# Nanobody mutations against an RWD domain-containing protein

The target is an RWD domain-containing protein from Mesangiospermae, possibly a single domain of it.

Target sequence: MIDYAQEQEMEIEALQAILMDEFEEIDASDSGLNTSNRCFQITISPQEEDDEETSKVLLALVFAHTEKYPDEPPLLHVKSLKGISLEHLQALKQKLEEEASENLGMAMIYTLISSAKEWLDETFRQVVVEEVVETTKDDVR

Starting nanobody, numbered sequentially along the chain: QVQLQESGGGLVQAGGSLRLSCAASGSASNVLGLTWYRQAPGKQREWVATMLDDGGTYYASSVEGRFTLSRDNAKNTVYLQMNSLKPEDTAVYYCNLQARRASYWGQGTQVTVSS

Co-folded model of the target and the binder:
């Protein structure tokens, strides 16, 4: 018999060790999820290279395990901490829910975090890069 | 499509050391990390340690300070150095390579620590 609670605690231990200050437990009433289970928030930014201090966007990914996670998908909520439109949040949430369904049977929260980070980088880097490149060309000329 | 092969398990006395290897063959894109799990008979699988693709290493509290991850990218192999082994470390050790849309498991290697 699978002990879902033990599998879930094992994942939380790993996430806490990996993510440190970016990972926190929050009250269910603050989660945007309809659950009595423990809720967690991860703060995600796009690429953390030299422009980390100037990031224009920040995402909160909120999750809670379901009773039979990881044989069932987790509960997920996404919200903008900075600079992300509702339309983008809806697209990202849909993407993450589809990916959760593709990962049943294995701990998936880190995979979903990585997917969100990559999506943010791709979605906002192209806009920022085009604006910076055009501004730089004009400045040089 | 990746195949993983663990090796390096065996019988060792308490206080001894073993080094496990997880060798990958084939190719996968978007690798996120490689994780060691272990499972003792009659118990649930337990997270042991994770190496992320950027080289960061993370350990369960029960093994931190005793186990060390390393890798040889030329051989596509991740190693788990296990020192100061205890009978409680007796288990089958599995490696898992996680990619964005796929997860790959080895068949496991037995580690037995006698008192």
């Amino acid at each position: 018999m699978i002990d879902y609670a033990q599998e879930q605690e094992m994942e939380i231990e790993a996430l806490q060790a990996i993510l440190m200050d970016e990972f926190e437990e929050i009250d269910a009433s603050d989660s945007g999820l309809n659950t009595s289970n423990r809720c967690f928030q991860i703060t995600i930014s796009p690429q953390e290279e030299d422009d980390e201090e100037t990031s224009k966007v920040l995402l909160a990914l909120v999750f809670a395990h379901t009773e039979k996670y990881p044989d069932e998908p987790p509960l997920l909520h996404v919200k903008s901490l900075k600079g992300i439109s509702l339309e983008h949040l809806q697209a990202l949430k849909q993407k993450l829910e589809e990916e959760a369904s593709e990962n049943l049977g294995m701990a998936m929260i880190y995979t979903l975090i990585s997917s969100a980070k990559e999506w943010l980088d791709e979605t906002f880097r192209q806009v920022v890069v085009e604006e910076v490149v055009e501004t730089t060309k004009d400045d040089v000329r | 499509q990746v195949q993983l092969q663990e090796s390096g398990g065996g019988l060792v006395q308490a206080g001894g050391s073993l080094r496990l290897s997880c060798a990958a063959s084939g190719s996968a894109s978007n690798v996120l990390g490689l994780t060691w799990y272990r499972q003792a008979p009659g118990k649930q699988r337990e997270w042991v340690a994770t190496m992320l693709d950027d080289g960061g290493t993370y350990y369960a509290s029960s093994v931190e300070g005793r186990f060390t991850l390393s890798r040889d990218n030329a051989k596509n192999t991740v190693y788990l150095q296990m020192n100061s082994l205890k009978p409680e470390d007796t288990a089958v050790y599995y490696c898992n390579l996680q990619a964005r849309r796929a997860s790959y498991w080895g068949q496991g290697t037995q580690v037995t620590v006698s008192s």

All structures and effects on binding described here are computed predictions, not measurements.

## 1. G33L and A99L

G33L with A99L is predicted to help binding greatly. In the binder's CDR1, Gly33 makes no stable contact, whereas Leu33 lies against the target's Tyr110, a plausible hydrophobic partner. Binder Leu52 also gains contact with target Ile18. Position 99, in CDR3, only grazes target Thr111 before and after. Although this round cannot separate the mutations, both are carried forward, and the variant becomes the template, the best design so far.

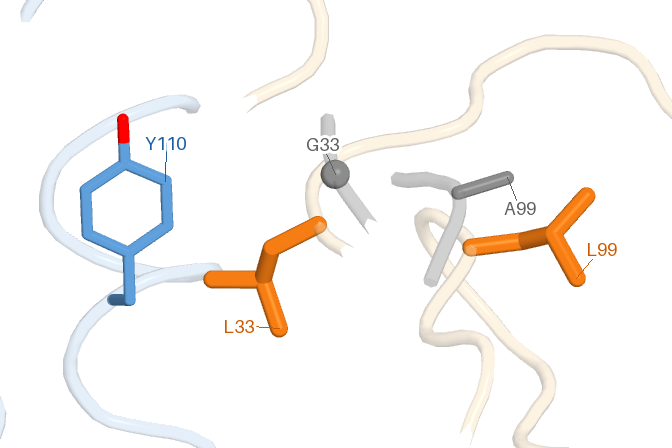
G33L and A99L with target Tyr110, showing old side chains in gray, new ones in orange and target residues in blue. Dashes in these pictures mark polar contacts in a single prediction; the text follows the consensus of the predictions, so the two can differ.

## 2. L33A and Y58F

With L33A and Y58F, the modelled interface binds far worse than the template's. Ala33 loses target Tyr110, and binder Leu52 loses target Ile18. In CDR2, Tyr58 rests against target Ala17 and Ile18, while Phe58 keeps only Ile18. Either change could be responsible for loosening this hydrophobic patch, and neither is kept.

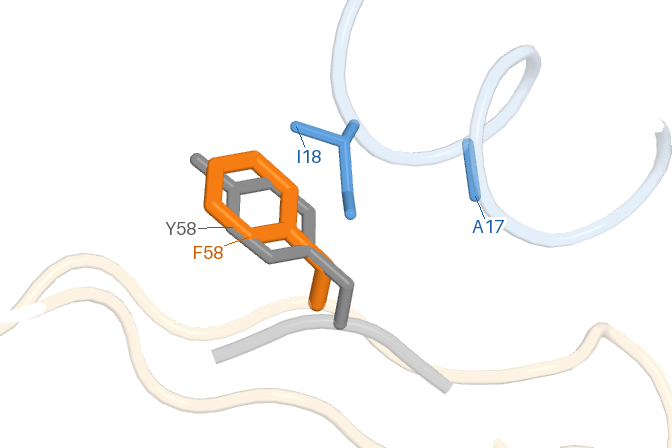
Y58F beside target Ala17 and Ile18.

## 3. R100L

Variant R100L is predicted to be a severely compromised binder. Arg100, in CDR3, forms a hydrogen bond with target Ser115 and a salt bridge with Glu118. Leucine can make neither and merely brushes target Asn103 and Thr111. A new contact between binder Leu32 and target Ser114 apparently cannot replace these polar interactions.

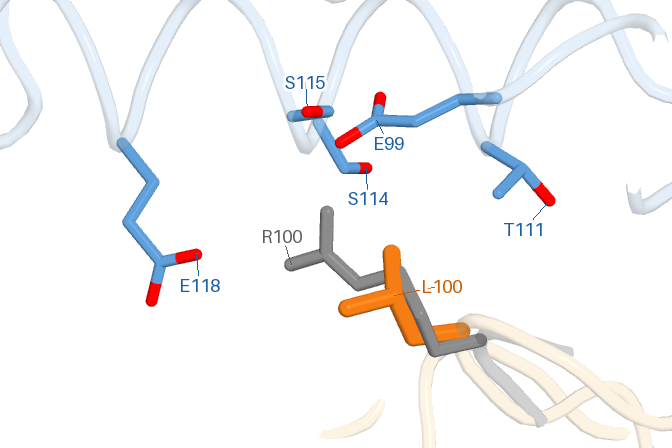
R100L with target Thr111, Ser115 and Glu118.

## 4. L32W

If tested, L32W is expected to come out far behind the template. Leu32, in CDR1, sits against target Thr111, but tryptophan meets Ser114 instead. Binder Gln98 gains a hydrogen bond to Thr111, seemingly without compensating. The indole may be too bulky to fit this part of the helix as leucine does.

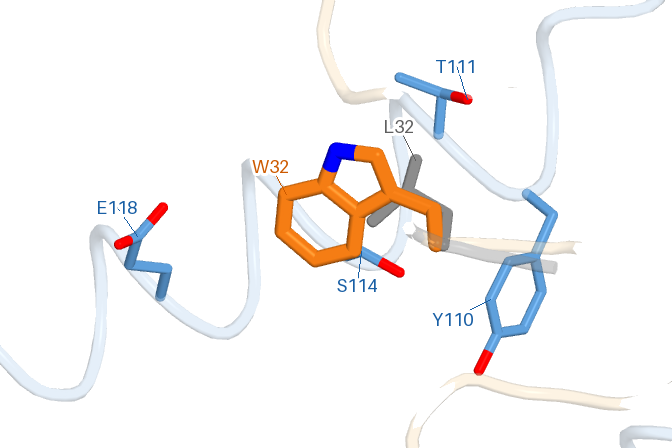
L32W with target Thr111 and Ser114.

## 5. Y58R

Y58R is expected to weaken binding sharply. Arginine retains tyrosine's contacts with target Ala17 and Ile18 and adds a hydrogen bond to the Ile18 backbone. Elsewhere, binder Leu33 gains target Ile18 and binder Gln98 bonds to target Thr111, while binder Leu52 loses target Tyr110. The contacts alone do not explain so large a decline, though a flexible, charged side chain may suit this nonpolar surface poorly.

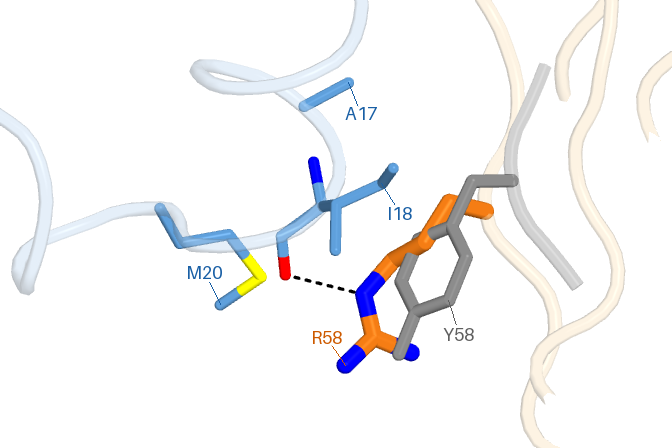
Y58R with target Ala17, Ile18 and Met20.

## 6. Y58N

The model estimates that Y58N greatly diminishes binding. Small, polar asparagine scarcely reaches target Ala17 and Ile18, both of which tyrosine covers. Together with the arginine result, this suggests that the site needs both reach and a broad nonpolar face. Tyr58 stays.

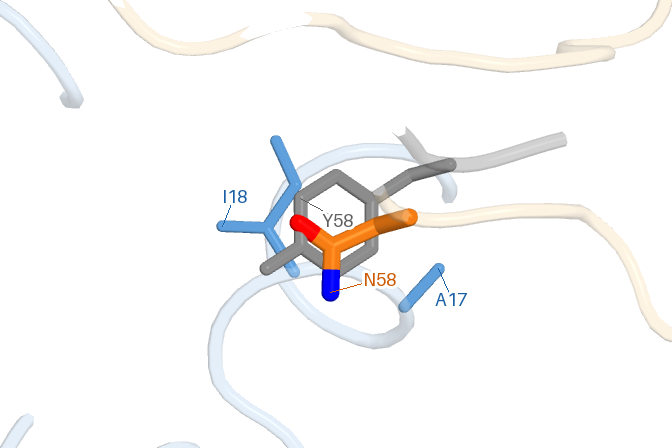
Y58N beside target Ala17 and Ile18.

## 7. R100T

R100T hurts predicted binding, though less than R100L. Threonine likewise gives up the hydrogen bond to target Ser115 and the salt bridge to Glu118, leaving only marginal contact with Asn103 and Thr111. Since polar and nonpolar replacements both fall short, arginine's length and positive charge probably matter.

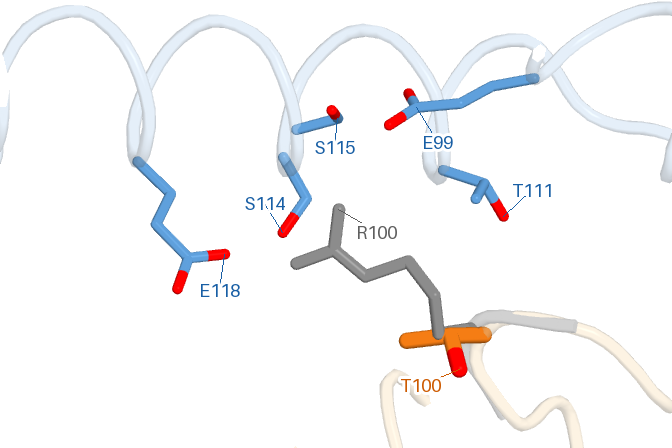
R100T with target Thr111, Ser115 and Glu118.

## 8. L99P and R101K

For the L99P and R101K variant, the computed interface binds much worse. In CDR3, Arg101 forms salt bridges with target Glu99 and Glu102, whereas Lys101 only skims Glu102 and Asn103. Pro99 loses leucine's faint contact with target Thr111. Proline's constrained backbone could reshape the loop, but its effect cannot be separated here from that of lysine.

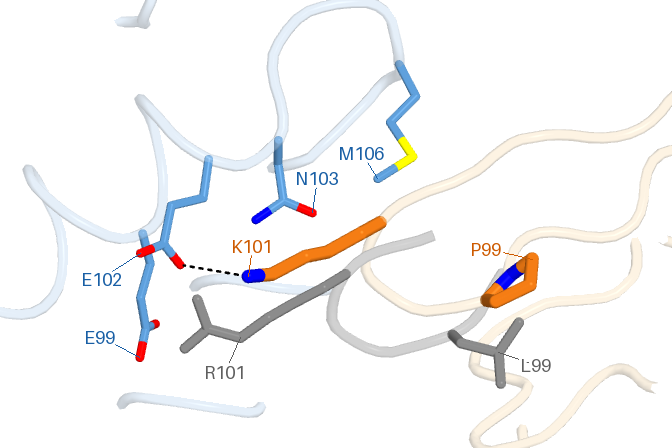
R101K and L99P with target Glu99, Glu102 and Asn103.

## 9. L33A

Variant L33A behaves as a poorer binder in the model. Alanine is too short to maintain leucine's contact with target Tyr110, and this isolated change supports a role for Leu33 in the gain of round 1. The decline is smaller than in round 2, suggesting that Y58F carries a cost there too.

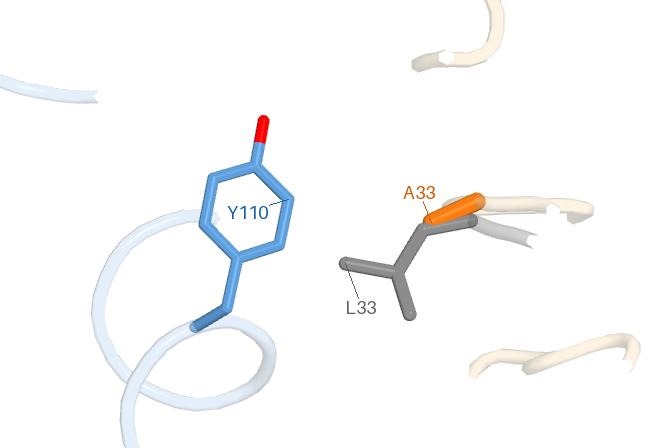
L33A beside target Tyr110.

## 10. A102K and S103F

A102K with S103F is predicted to come out about level with the template. In CDR3, Lys102 loses alanine's slight contact with target Met106, while Phe103 keeps serine's contact with Met106 and extends to Gly105. Binder Tyr37, Asn96 and Trp105 also close in on Met106. The added packing brings no clear net benefit, so neither mutation is retained.

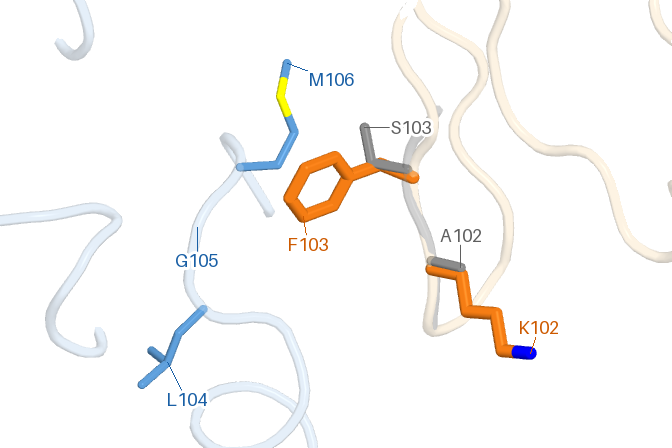
S103F and A102K with target Leu104, Gly105 and Met106.

## 11. Q98N and R101K

Q98N with R101K is expected to leave binding essentially as it is. Gln98, in CDR3, lightly contacts target Asn103, Met106, Ala107 and Thr111, while the shorter asparagine grazes only Ala107. Lys101 keeps the salt bridge to target Glu102 but not to Glu99. Lysine is thus tolerated in this pairing, which points toward proline as the problem in round 8 without proving it. The template is unchanged.

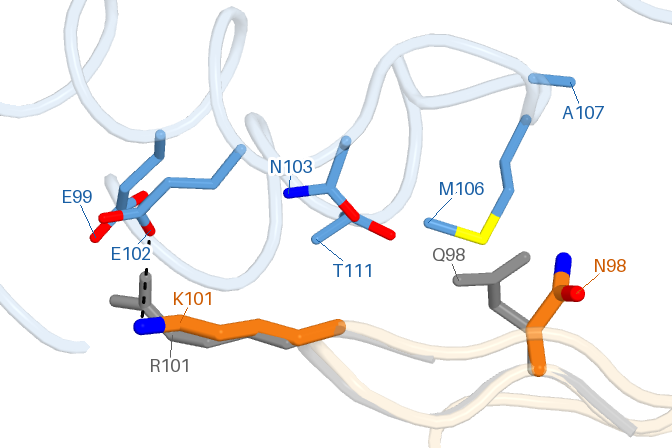
R101K and Q98N with target Glu99, Glu102, Asn103 and Ala107.

## 12. L52E

The model estimates that L52E makes little difference to binding. Leu52, in CDR2, lies against target Ile18 and Tyr110. Glutamate loses Ile18 but stays against Tyr110 and forms a hydrogen bond with it, while binder Arg100 gains one to target Ser114. These polar gains may offset the lost hydrophobic contact. The template keeps Leu52.

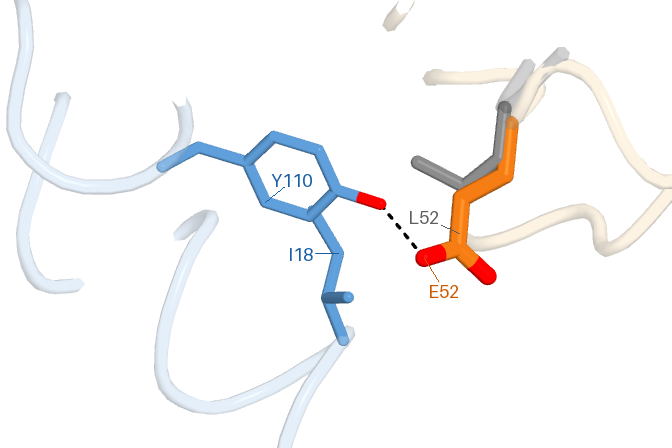
L52E with target Ile18 and Tyr110.

## 13. L52K

L52K hurts predicted binding. Lysine makes the opposite trade to glutamate, keeping target Ile18 and losing Tyr110, while binder Leu32 picks up target Ser114. Across the residues tried at binder position 52, contact with Tyr110 appears the more valuable, although the positive charge may also contribute to the loss.

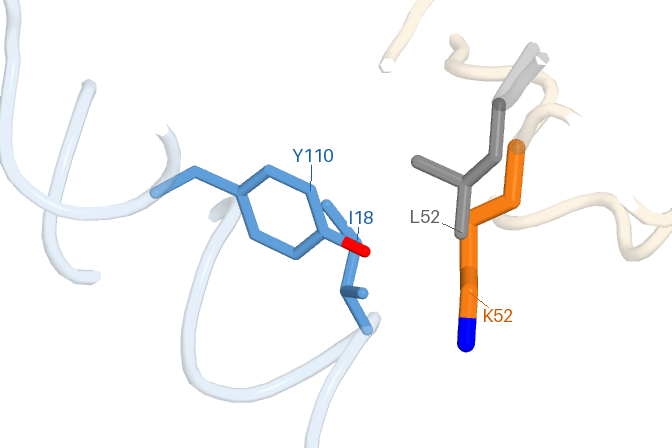
L52K with target Ile18 and Tyr110.

## 14. Y58N and S103V

With Y58N and S103V, the nanobody is predicted to bind far worse. In the template, Tyr58 covers target Ala17 and Ile18, and Ser103 meets target Met106. The variant cannot be placed reliably on the target, so its contacts are unknown. Y58N is already very damaging alone, leaving the effect of Val103 unresolved.

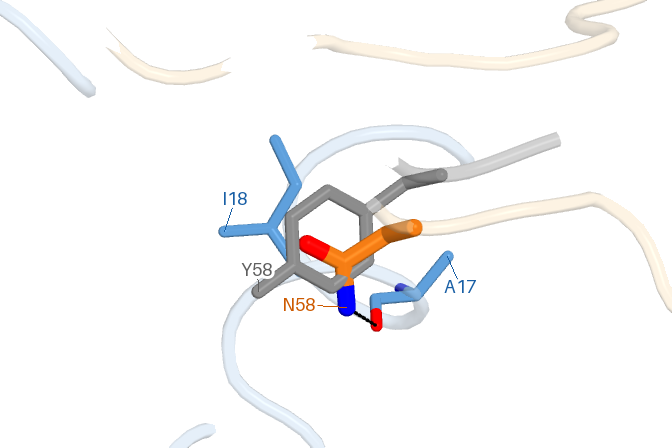
Y58N with target Ala17 and Ile18.

## 15. Q98R

Variant Q98R is predicted to be an improved binder. Where glutamine only brushes the target, arginine lies along its Met106 and forms hydrogen bonds with Asn103 and the backbone of Ala107. Binder Arg101 also settles against target Glu102. Arginine's long stem and hydrogen-bonding tip probably let it engage a loop that glutamine and asparagine hardly reach. This variant becomes the template.

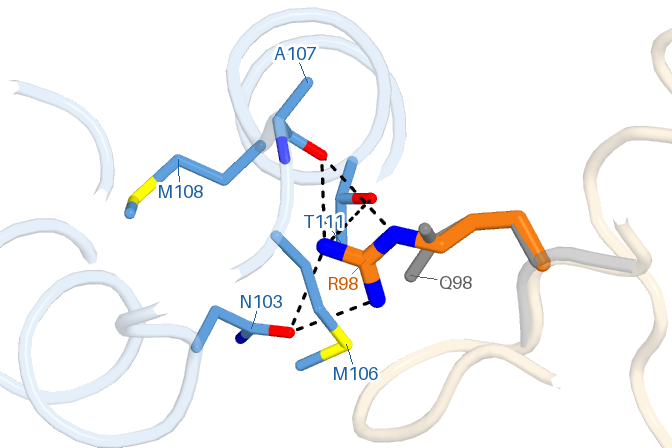
Q98R with target Asn103, Met106 and Ala107.

## 16. L32N and R98F

L32N with R98F is expected to fall far behind the new template. The modelled placement is too uncertain to assign contacts. Asparagine removes the hydrophobic side chain that meets target Thr111, and phenylalanine cannot reproduce arginine's hydrogen bonds to target Asn103 and Ala107. Either could explain the decline, and neither is kept.

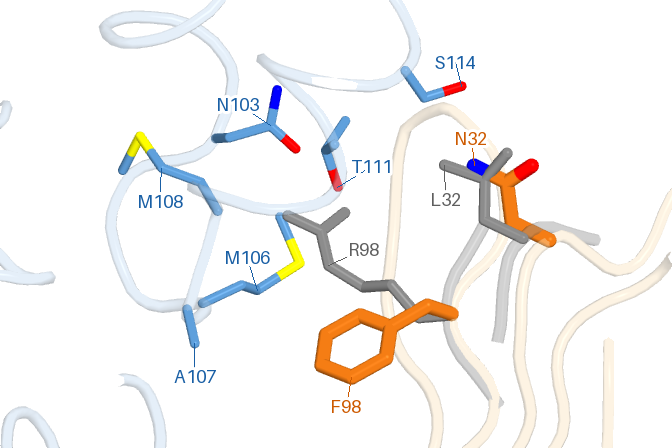
R98F and L32N, laid onto the template's pose, with target Asn103, Met106, Ala107 and Thr111.

## The best design and what the target favors

The best design is that of round 15, carrying G33L, Q98R and A99L. Its interface is modelled with confidence, and it is predicted to bind far better than the starting nanobody.

Final sequence: QVQLQESGGGLVQAGGSLRLSCAASGSASNVLLLTWYRQAPGKQREWVATMLDDGGTYYASSVEGRFTLSRDNAKNTVYLQMNSLKPEDTAVYYCNLRLRRASYWGQGTQVTVSS

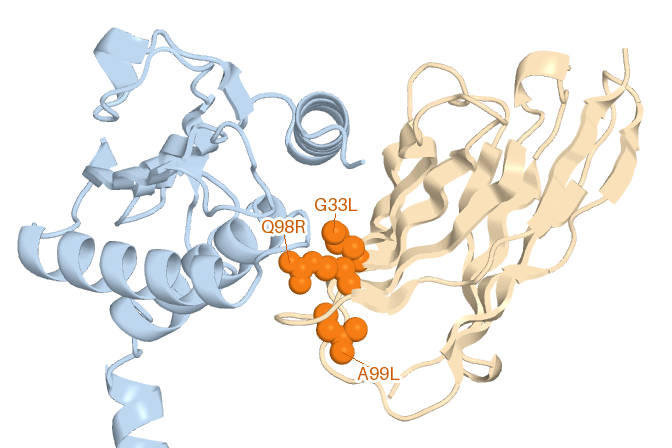
The final complex, with the target in pale blue, the binder in pale orange and side chains that differ from the start as orange spheres.

On the target's helical surface, the predictions favor well-fitted, largely nonpolar side chains: binder Leu32 against Thr111, Leu33 against Tyr110, and Tyr58 over Ala17 and Ile18. Binder position 52 accepts leucine or glutamate, both of which keep contact with Tyr110. The framework supplies further contacts that no round tests, with Tyr37 on target Met10, Gln44 on Gln6, Trp47 on Glu13, Ala14 and Ala17, and Arg45 paired with Glu7.

In CDR3, the predictions favor long, positively charged side chains: Arg98 for the target's Asn103, Met106 and Ala107, Arg100 for Ser115 and Glu118, and Arg101 for Glu99 and Glu102, where lysine may also serve. They disfavor tryptophan at binder position 32, alanine at 33, lysine at 52, arginine or asparagine at 58, and leucine or threonine at 100. Phe58 and Pro99 are also suspect, though neither is tested alone.